# A two-helix minibinder against Mini-ribonuclease 3

The binder covers a mostly helical surface of Mini-ribonuclease 3, where aliphatic and aromatic side chains lie among histidines and scattered charges. It is a 63-residue minibinder whose two helices both meet this surface.

Target sequence: MEKDLIKTLSPLVLAHVGDAYFSLYVRTRLLQVTHNITHLHDLSAKIVSAPAQAKTYHAIENFLTDDERDTFRRGRNAKSHAPRNATITEYHASTGFEALLGDLFLRKDFTRLDEICELAFKEALTWKI

Starting binder sequence: MDEFKEYVKNEIEKLEEEYRELKELIEEIFAGKPDEEEEKEEMLKDAEALYEKFLAFMKKALQ

Structure prediction before any mutation:
């Protein structure tokens, strides 16, 4: 996609793409971590949740570039309805994280996308240990 | 072990659903943008490659 075209997309559209990708990444990656069905169900739901994504982003943001943090802020600042199971601050941060992932996907920077997804995944697992 | 393989089979079905949704989203992003047809096709091809990567990981868990 033309880089200028990506900049014209709503951050919420970026977040939708990122949400889909991160969900696939986490569910696939967990199969390499455990074969315990209860853990698979619990971890997949928790790691992709808005509260977990918000906490994860803040834990890894120092490993990101200024441009990547700017993309997060575009998504965080996008206006949307409050979710049922998260504070509005957590939801905005999760939208920012997902918008970052969606932006990387649409820019075809799949290497960086996977690096960030792996950082987020490993950070979230630390909290379960 | 049979319980785990059944879980993986269900996850493959979810993967297929998410892939269809991603393709639909890509189609919507490019709706009404005929000058961007080549870019749309490249993005659909990238989505397919990612789907195949995830599917391969899940199929290894069935072996």
């Amino acid at each position: 996609m033309e880089k200028d075209l990506i900049k014209t997309l709503s951050p919420l559209v970026l977040a939708h793409v990122g949400d889909a990708y991160f969900s696939l990444y986490v569910r696939t990656r967990l199969l390499q971590v455990t074969h315990n069905i209860t853990h698979l169900h619990d971890l997949s739901a928790k790691i992709v949740s808005a509260p977990a994504q918000a906490k994860t982003y803040h834990a890894i943001e120092n490993f990101l570039t200024d441009d990547e943090r700017d993309t997060f802020r575009r998504g965080r600042n996008a206006k949307s309805h409050a979710p049922r199971n998260a504070t509005i601050t957590e939801y905005h941060a999760s939208t920012g994280f997902e918008a970052l992932l969606g932006d990387l996907f649409l820019r075809k920077d799949f290497t960086r996308l996977d690096e960030i997804c792996e950082l987020a995944f490993k950070e979230a697992l630390t909290w379960k240990i | 072990m049979d319980e785990f393989k059944e879980y993986v089979k269900n996850e493959i079905e979810k993967l297929e659903e998410e892939y269809r949704e991603l393709k639909e989203l890509i189609e919507e992003i490019f709706a009404g943008k005929p000058d961007e047809e080549e870019e749309k096709e490249e993005m659909l091809k990238d989505a397919e490659a990612l789907y195949e990567k995830f599917l391969a990981f899940m199929k290894k868990a069935l072996q």

All structures and binding effects described here are computed predictions, with no measurement behind them. Each design makes one or two replacements in the baseline, the best binder so far, and is compared with it.

## The patch around target Leu31 and Ile37

The first design changes binder Tyr7 to Met and Met58 to Val, and predicted affinity is lower. In helix 1, Tyr7 lies against target Leu31, Ile37, Leu40 and His41, whereas methionine reaches only Ile37 and Leu40. In helix 2, position 58 trades target Thr28 for Leu31. Binder Phe4 and Val8 also lose contacts, so looser packing is a plausible cause, though neither replacement is isolated.

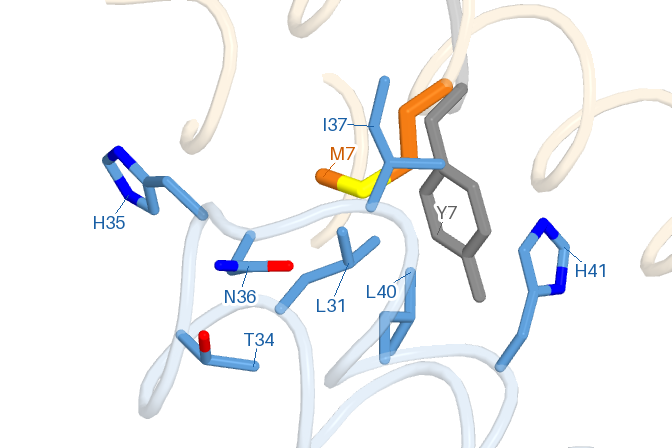
Binder Tyr7 to Met, with the old side chain gray, the new one orange, and target residues including Leu31, Ile37, Leu40 and His41 blue. Throughout, dashed lines are the polar contacts of just the one model drawn; only those that persist from model to model count as bonds in the text.

Pairing Tyr7 to Met with Lys14 to Arg also lowers predicted affinity. The same packing disappears at binder positions 4, 7 and 8. Arg14 brings its positive charge close to target Arg27, which the lysine only grazes. Repulsion may contribute, but the shared methionine is the simpler explanation for both designs.

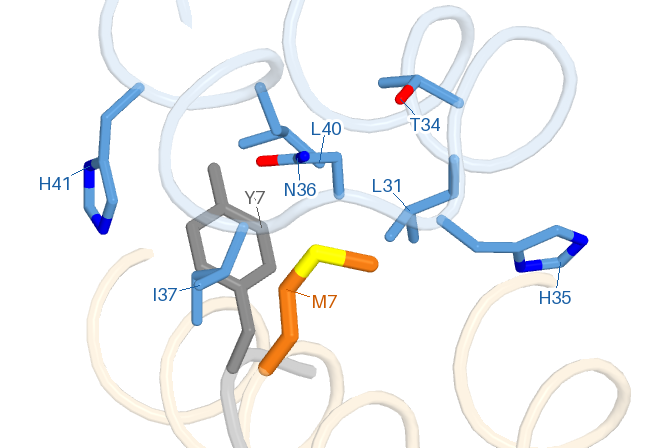
Binder Tyr7 to Met beside target Leu31, His35, Ile37, Leu40 and His41.

With Tyr7 to Phe alone, predicted affinity is lower. The ring still meets target Ile37, Leu40 and His41, but both it and binder Val8 lose target Leu31. Only a hydroxyl is removed, which suggests that the whole tyrosine helps seat this end of the helix.

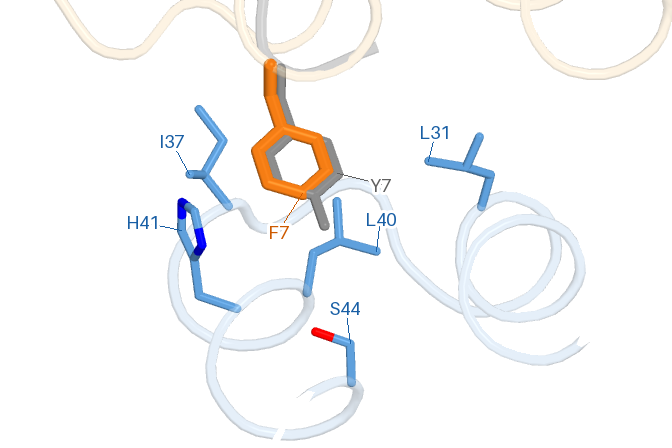
Binder Tyr7 to Phe among target Leu31, Ile37, Leu40, His41 and Ser44.

## Target Leu106 and the central helix

Replacing binder Met43 with Lys gives higher predicted affinity, and this design becomes the baseline. Methionine touches target Met1 and Leu106. Lysine gives up Met1, stays against Leu106 and adds a hydrogen bond to its backbone. A long chain ending in a donor can do both jobs, and the bond apparently outweighs the nearby positive charge of target Lys108.

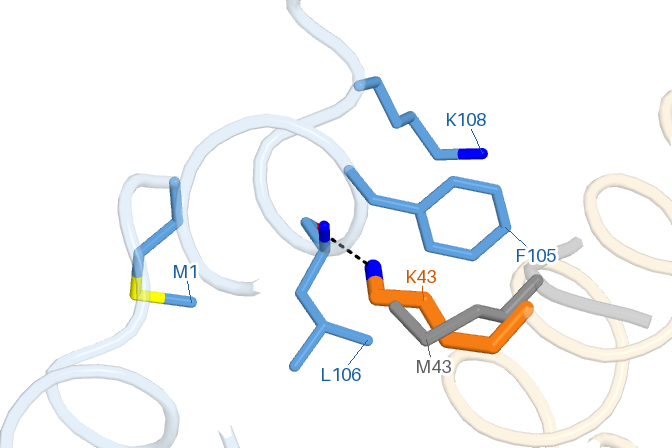
Binder Met43 to Lys near target Met1, Phe105, Leu106 and Lys108.

Predicted affinity falls when Leu25 to Gln is combined with Leu50 to Phe. Gln25 keeps target His16 but loses Val17, while Phe50 adds target Phe110 to the leucine's contacts with Tyr21 and Phe105. Salt bridges from binder Glu18 to target Arg27 and from binder Lys53 to target Asp114 disappear. The cost could come from either replacement.

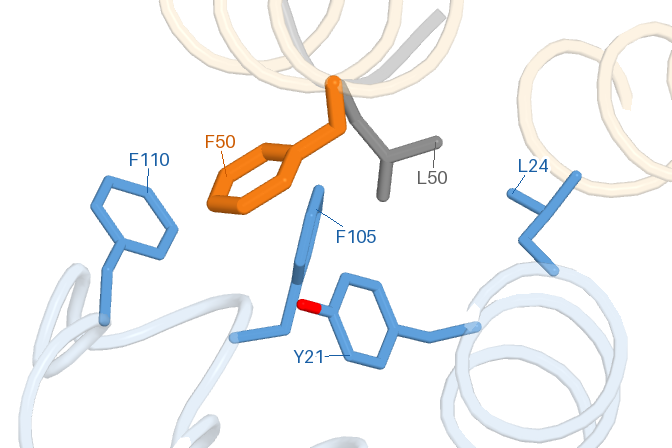
Binder Leu50 to Phe beside target Tyr21, Leu24, Phe105 and Phe110.

Glu18 to Thr together with Ala61 to His raises predicted affinity, and both enter the baseline. Thr18 gives up the salt bridge to target Arg27, keeps Leu24 and gains Ala20. His61 rests on target Leu31, which alanine hardly reaches, and binder Ile29 picks up target Leu106. The added packing may more than repay the lost bridge, but the credit belongs to the pair.

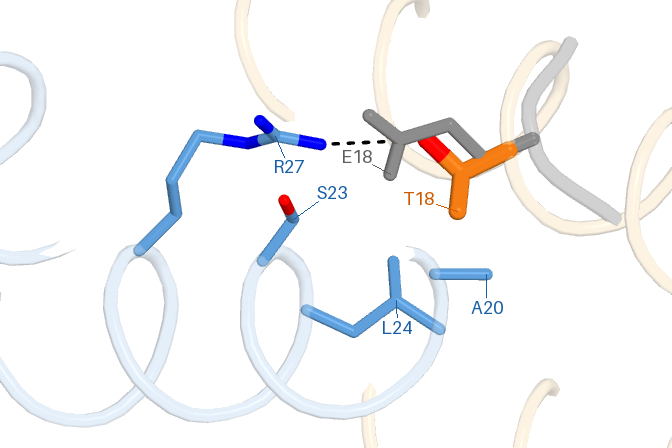
Binder Glu18 to Thr facing target Ala20, Ser23, Leu24 and Arg27.

## The target's N-terminal stretch and the binder's ends

A design with Leu25 to His and Lys33 to Met leaves predicted affinity about the same, so the baseline stands. His25 retains target His16 and loses Val17, while position 33, in the binder's loop, touches target Leu5 with either side chain. Binder Tyr7 loses target Leu31, and the bridge from binder Lys53 to target Asp114 opens. New packing by binder Phe4 and Leu22 may compensate.

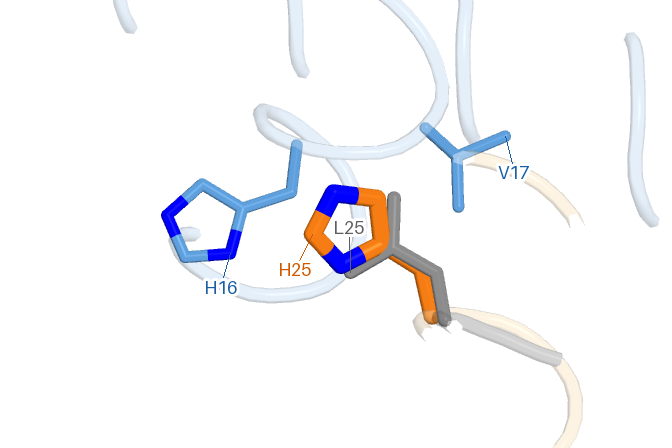
Binder Leu25 to His next to target His16 and Val17.

Phe30 to Tyr makes little difference to predicted affinity and is not kept. Either ring, at the end of helix 1, leans on target Leu5, and the hydroxyl finds no new partner. The salt bridge from binder Glu42 to target Lys108 is lost without evident cost.

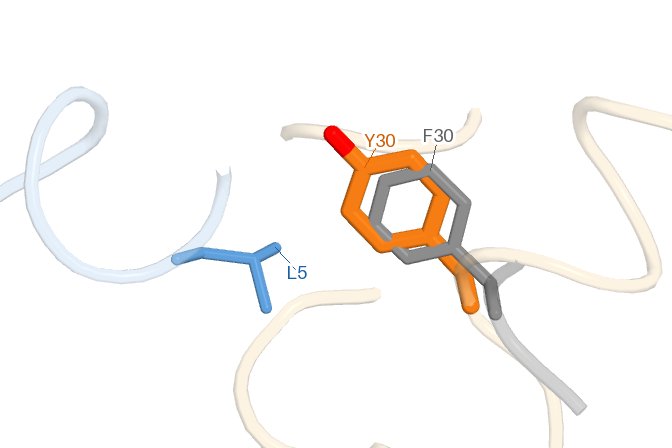
Binder Phe30 to Tyr beside target Leu5.

When Phe4 to His accompanies Ile29 to Val, predicted affinity is far lower. Phe4 spans target Leu31, His35 and Leu40, but the more polar histidine holds only His35. Ile29 reaches target Leu9, Val13 and Leu106, while the shorter valine keeps only Leu9. Helix 1 thus sheds hydrophobic packing at both ends, a likely reason for the large drop, though each replacement's share is unknown.

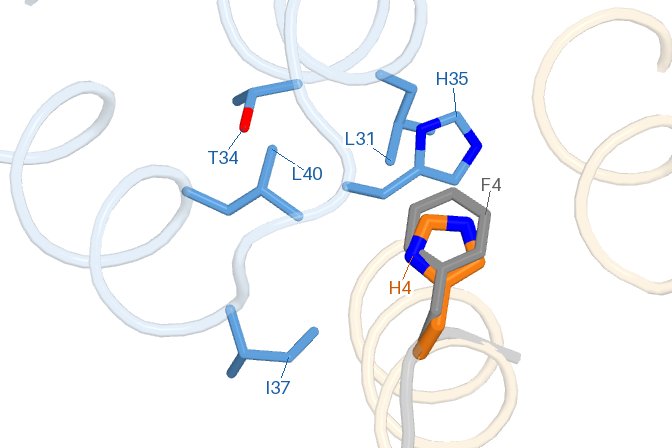
Binder Phe4 to His among target Leu31, Thr34, His35, Ile37 and Leu40.

Changing His61 to Leu leaves predicted affinity essentially level, and histidine stays. Both side chains sit against target Leu31, so this contact seems not to need a ring. Elsewhere, binder Phe4 and Met58 gain packing, while binder Glu3 loses its contact and the bridges to target Lys108 from binder Glu42 and to target Asp114 from binder Lys53 open.

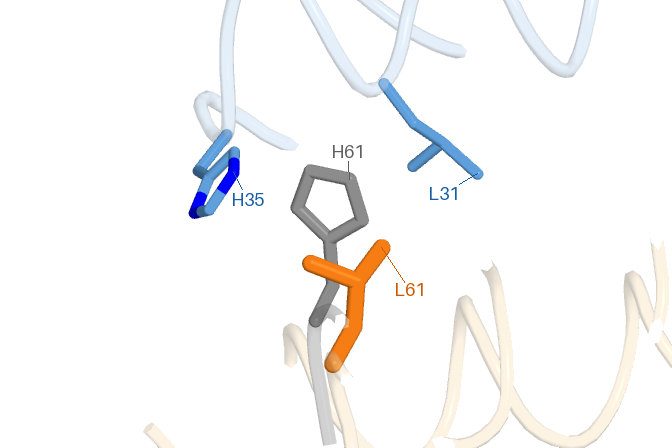
Binder His61 to Leu near target Leu31 and His35.

For Glu3 to Leu, predicted affinity is about unchanged, and the baseline keeps glutamate. Each side chain touches target Ile37, and no other contact shifts. Extra hydrophobicity at this tip of the binder appears to offer little.

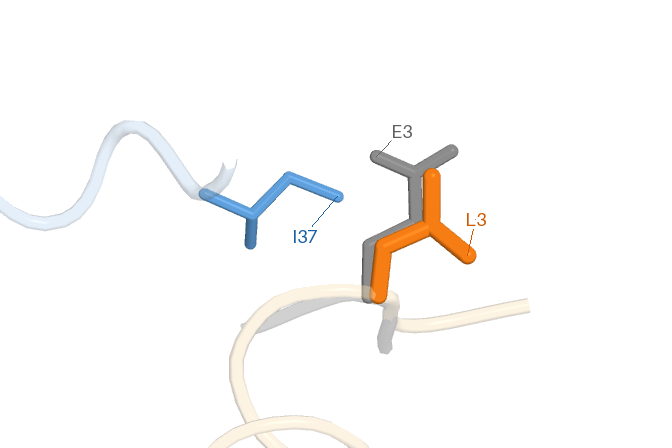
Binder Glu3 to Leu beside target Ile37.

Tyr7 to Thr lowers predicted affinity. The small side chain reaches target Ile37 but abandons Leu31, Leu40 and His41, and new contacts from binder Leu22 and Met58 do not make up the difference. Methionine, phenylalanine and threonine all cover less of this patch than tyrosine, which probably explains the preference.

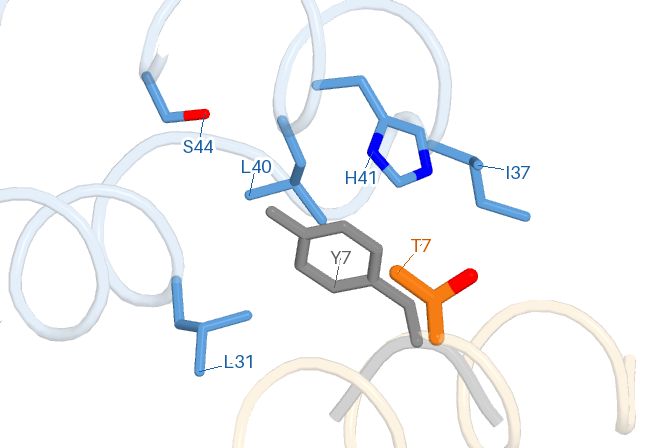
Binder Tyr7 to Thr among target Leu31, Ile37, Leu40, His41 and Ser44.

## The helical face from target His16 to Gln32

With binder Phe57 to Gln, predicted affinity is higher, and the replacement joins the baseline. Phenylalanine touches target Thr28 and Gln32, whereas glutamine touches only Thr28. A polar side chain may suit these polar neighbours better, but the contacts themselves do not explain the gain.

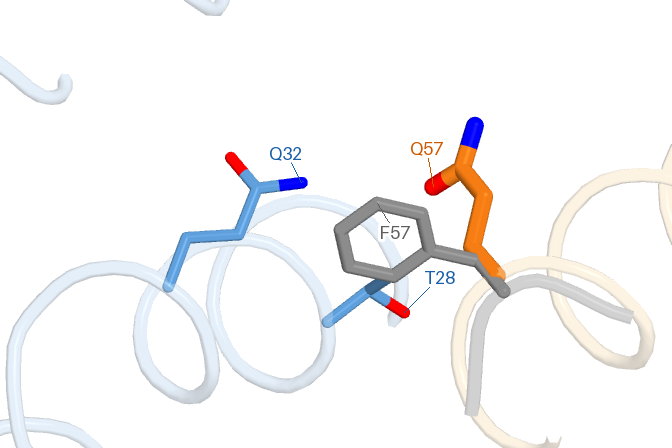
Binder Phe57 to Gln next to target Thr28 and Gln32.

Combining Glu21 to Arg with Leu50 to His raises predicted affinity, and both are carried forward. Binder Glu21 has no lasting partner on the target, but arginine forms a hydrogen bond to target His16 and a salt bridge to Asp19. His50 keeps target Tyr21 and Phe105 and adds Phe110, and binder Lys14, Leu22 and Met58 also gain packing. Phenylalanine at position 50 reaches the same aromatic residues in a design with lower predicted affinity, so the charge match at Arg21 is an attractive explanation, although no design isolates it.

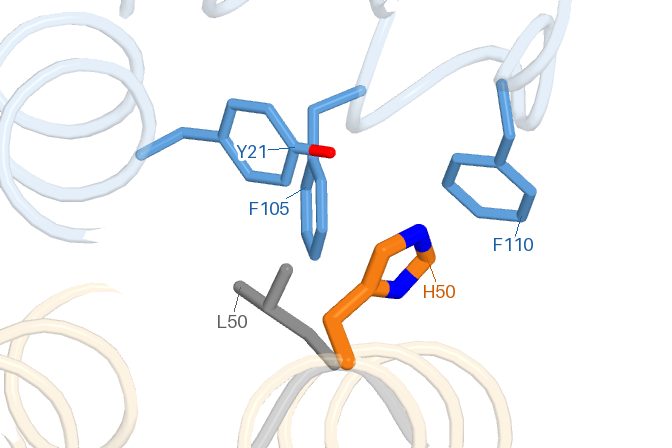
Binder Leu50 to His beside target Tyr21, Phe105 and Phe110.

Predicted affinity holds roughly steady with Glu48 to Lys, which is not adopted. Neither side chain at this helix 2 position stays in contact with the target. Binder Glu39 and Lys43 pick up target Glu2, with no apparent net benefit.

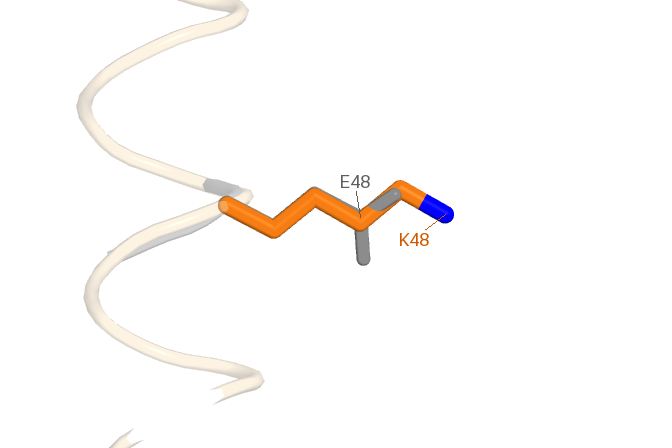
Binder Glu48 to Lys, with no target residue near enough to be drawn.

Phe54 to Met makes predicted affinity far lower. The ring lies against target Tyr21, Leu24, Tyr25 and Thr28, and methionine loses Tyr25. Binder His50 gains a hydrogen bond to target Tyr21 but leaves Phe105, and the salt bridges to target Asp19 and Asp114 disappear. These wider changes suggest that the rigid ring helps position both helices in a way a flexible chain cannot.

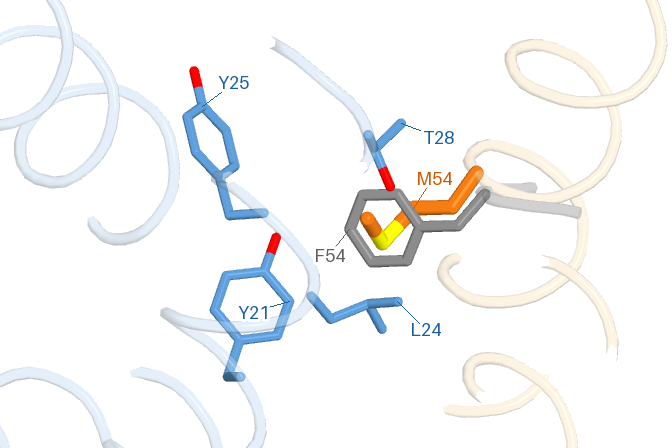
Binder Phe54 to Met among target Tyr21, Leu24, Tyr25 and Thr28.

## The whole interface

The best design carries Glu18 to Thr, Glu21 to Arg, Met43 to Lys, Leu50 to His, Phe57 to Gln and Ala61 to His. Its predicted affinity is far higher than that of the starting binder, and its interface is modelled with confidence.

Final binder sequence: MDEFKEYVKNEIEKLEETYRRLKELIEEIFAGKPDEEEEKEEKLKDAEAHYEKFLAQMKKHLQ

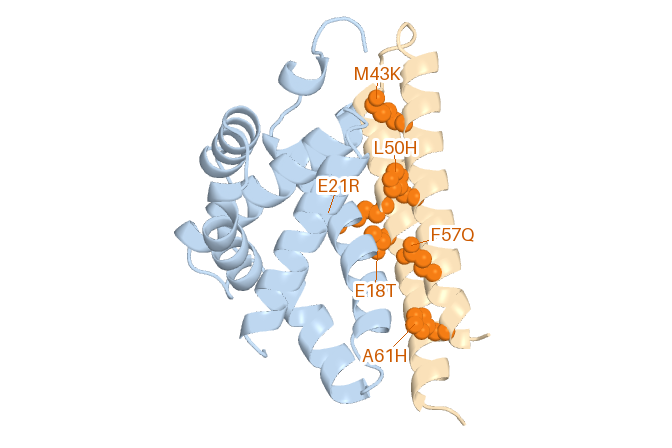
The final complex, with the target pale blue, the binder pale orange and side chains that differ from the start as orange spheres.

The predictions favor aromatic anchors on both binder helices: Phe54 against target Tyr21, Leu24, Tyr25 and Thr28, and Tyr7 across target Leu31, Ile37, Leu40 and His41. They also favor keeping the bulky hydrophobic Phe4 and Ile29 at the ends of helix 1, though these are tested only together.

Around the anchors, they favor polar side chains, with binder Lys43 bonding to the backbone of target Leu106 and binder Gln57 beside target Thr28. Binder Arg21 and His50 are supported as a pair, facing target Asp19 and the aromatic cluster around Phe105 respectively. So are binder Thr18 and His61, which rest on target Ala20 and Leu31.

The replacements tried at binder positions 3, 30 and 48 offer no predicted gain, and leucine does about as well as histidine at 61. The changes to avoid, by these predictions, are trimming Tyr7 even by its hydroxyl, exchanging the Phe54 ring for methionine, and shrinking Phe4 and Ile29 together.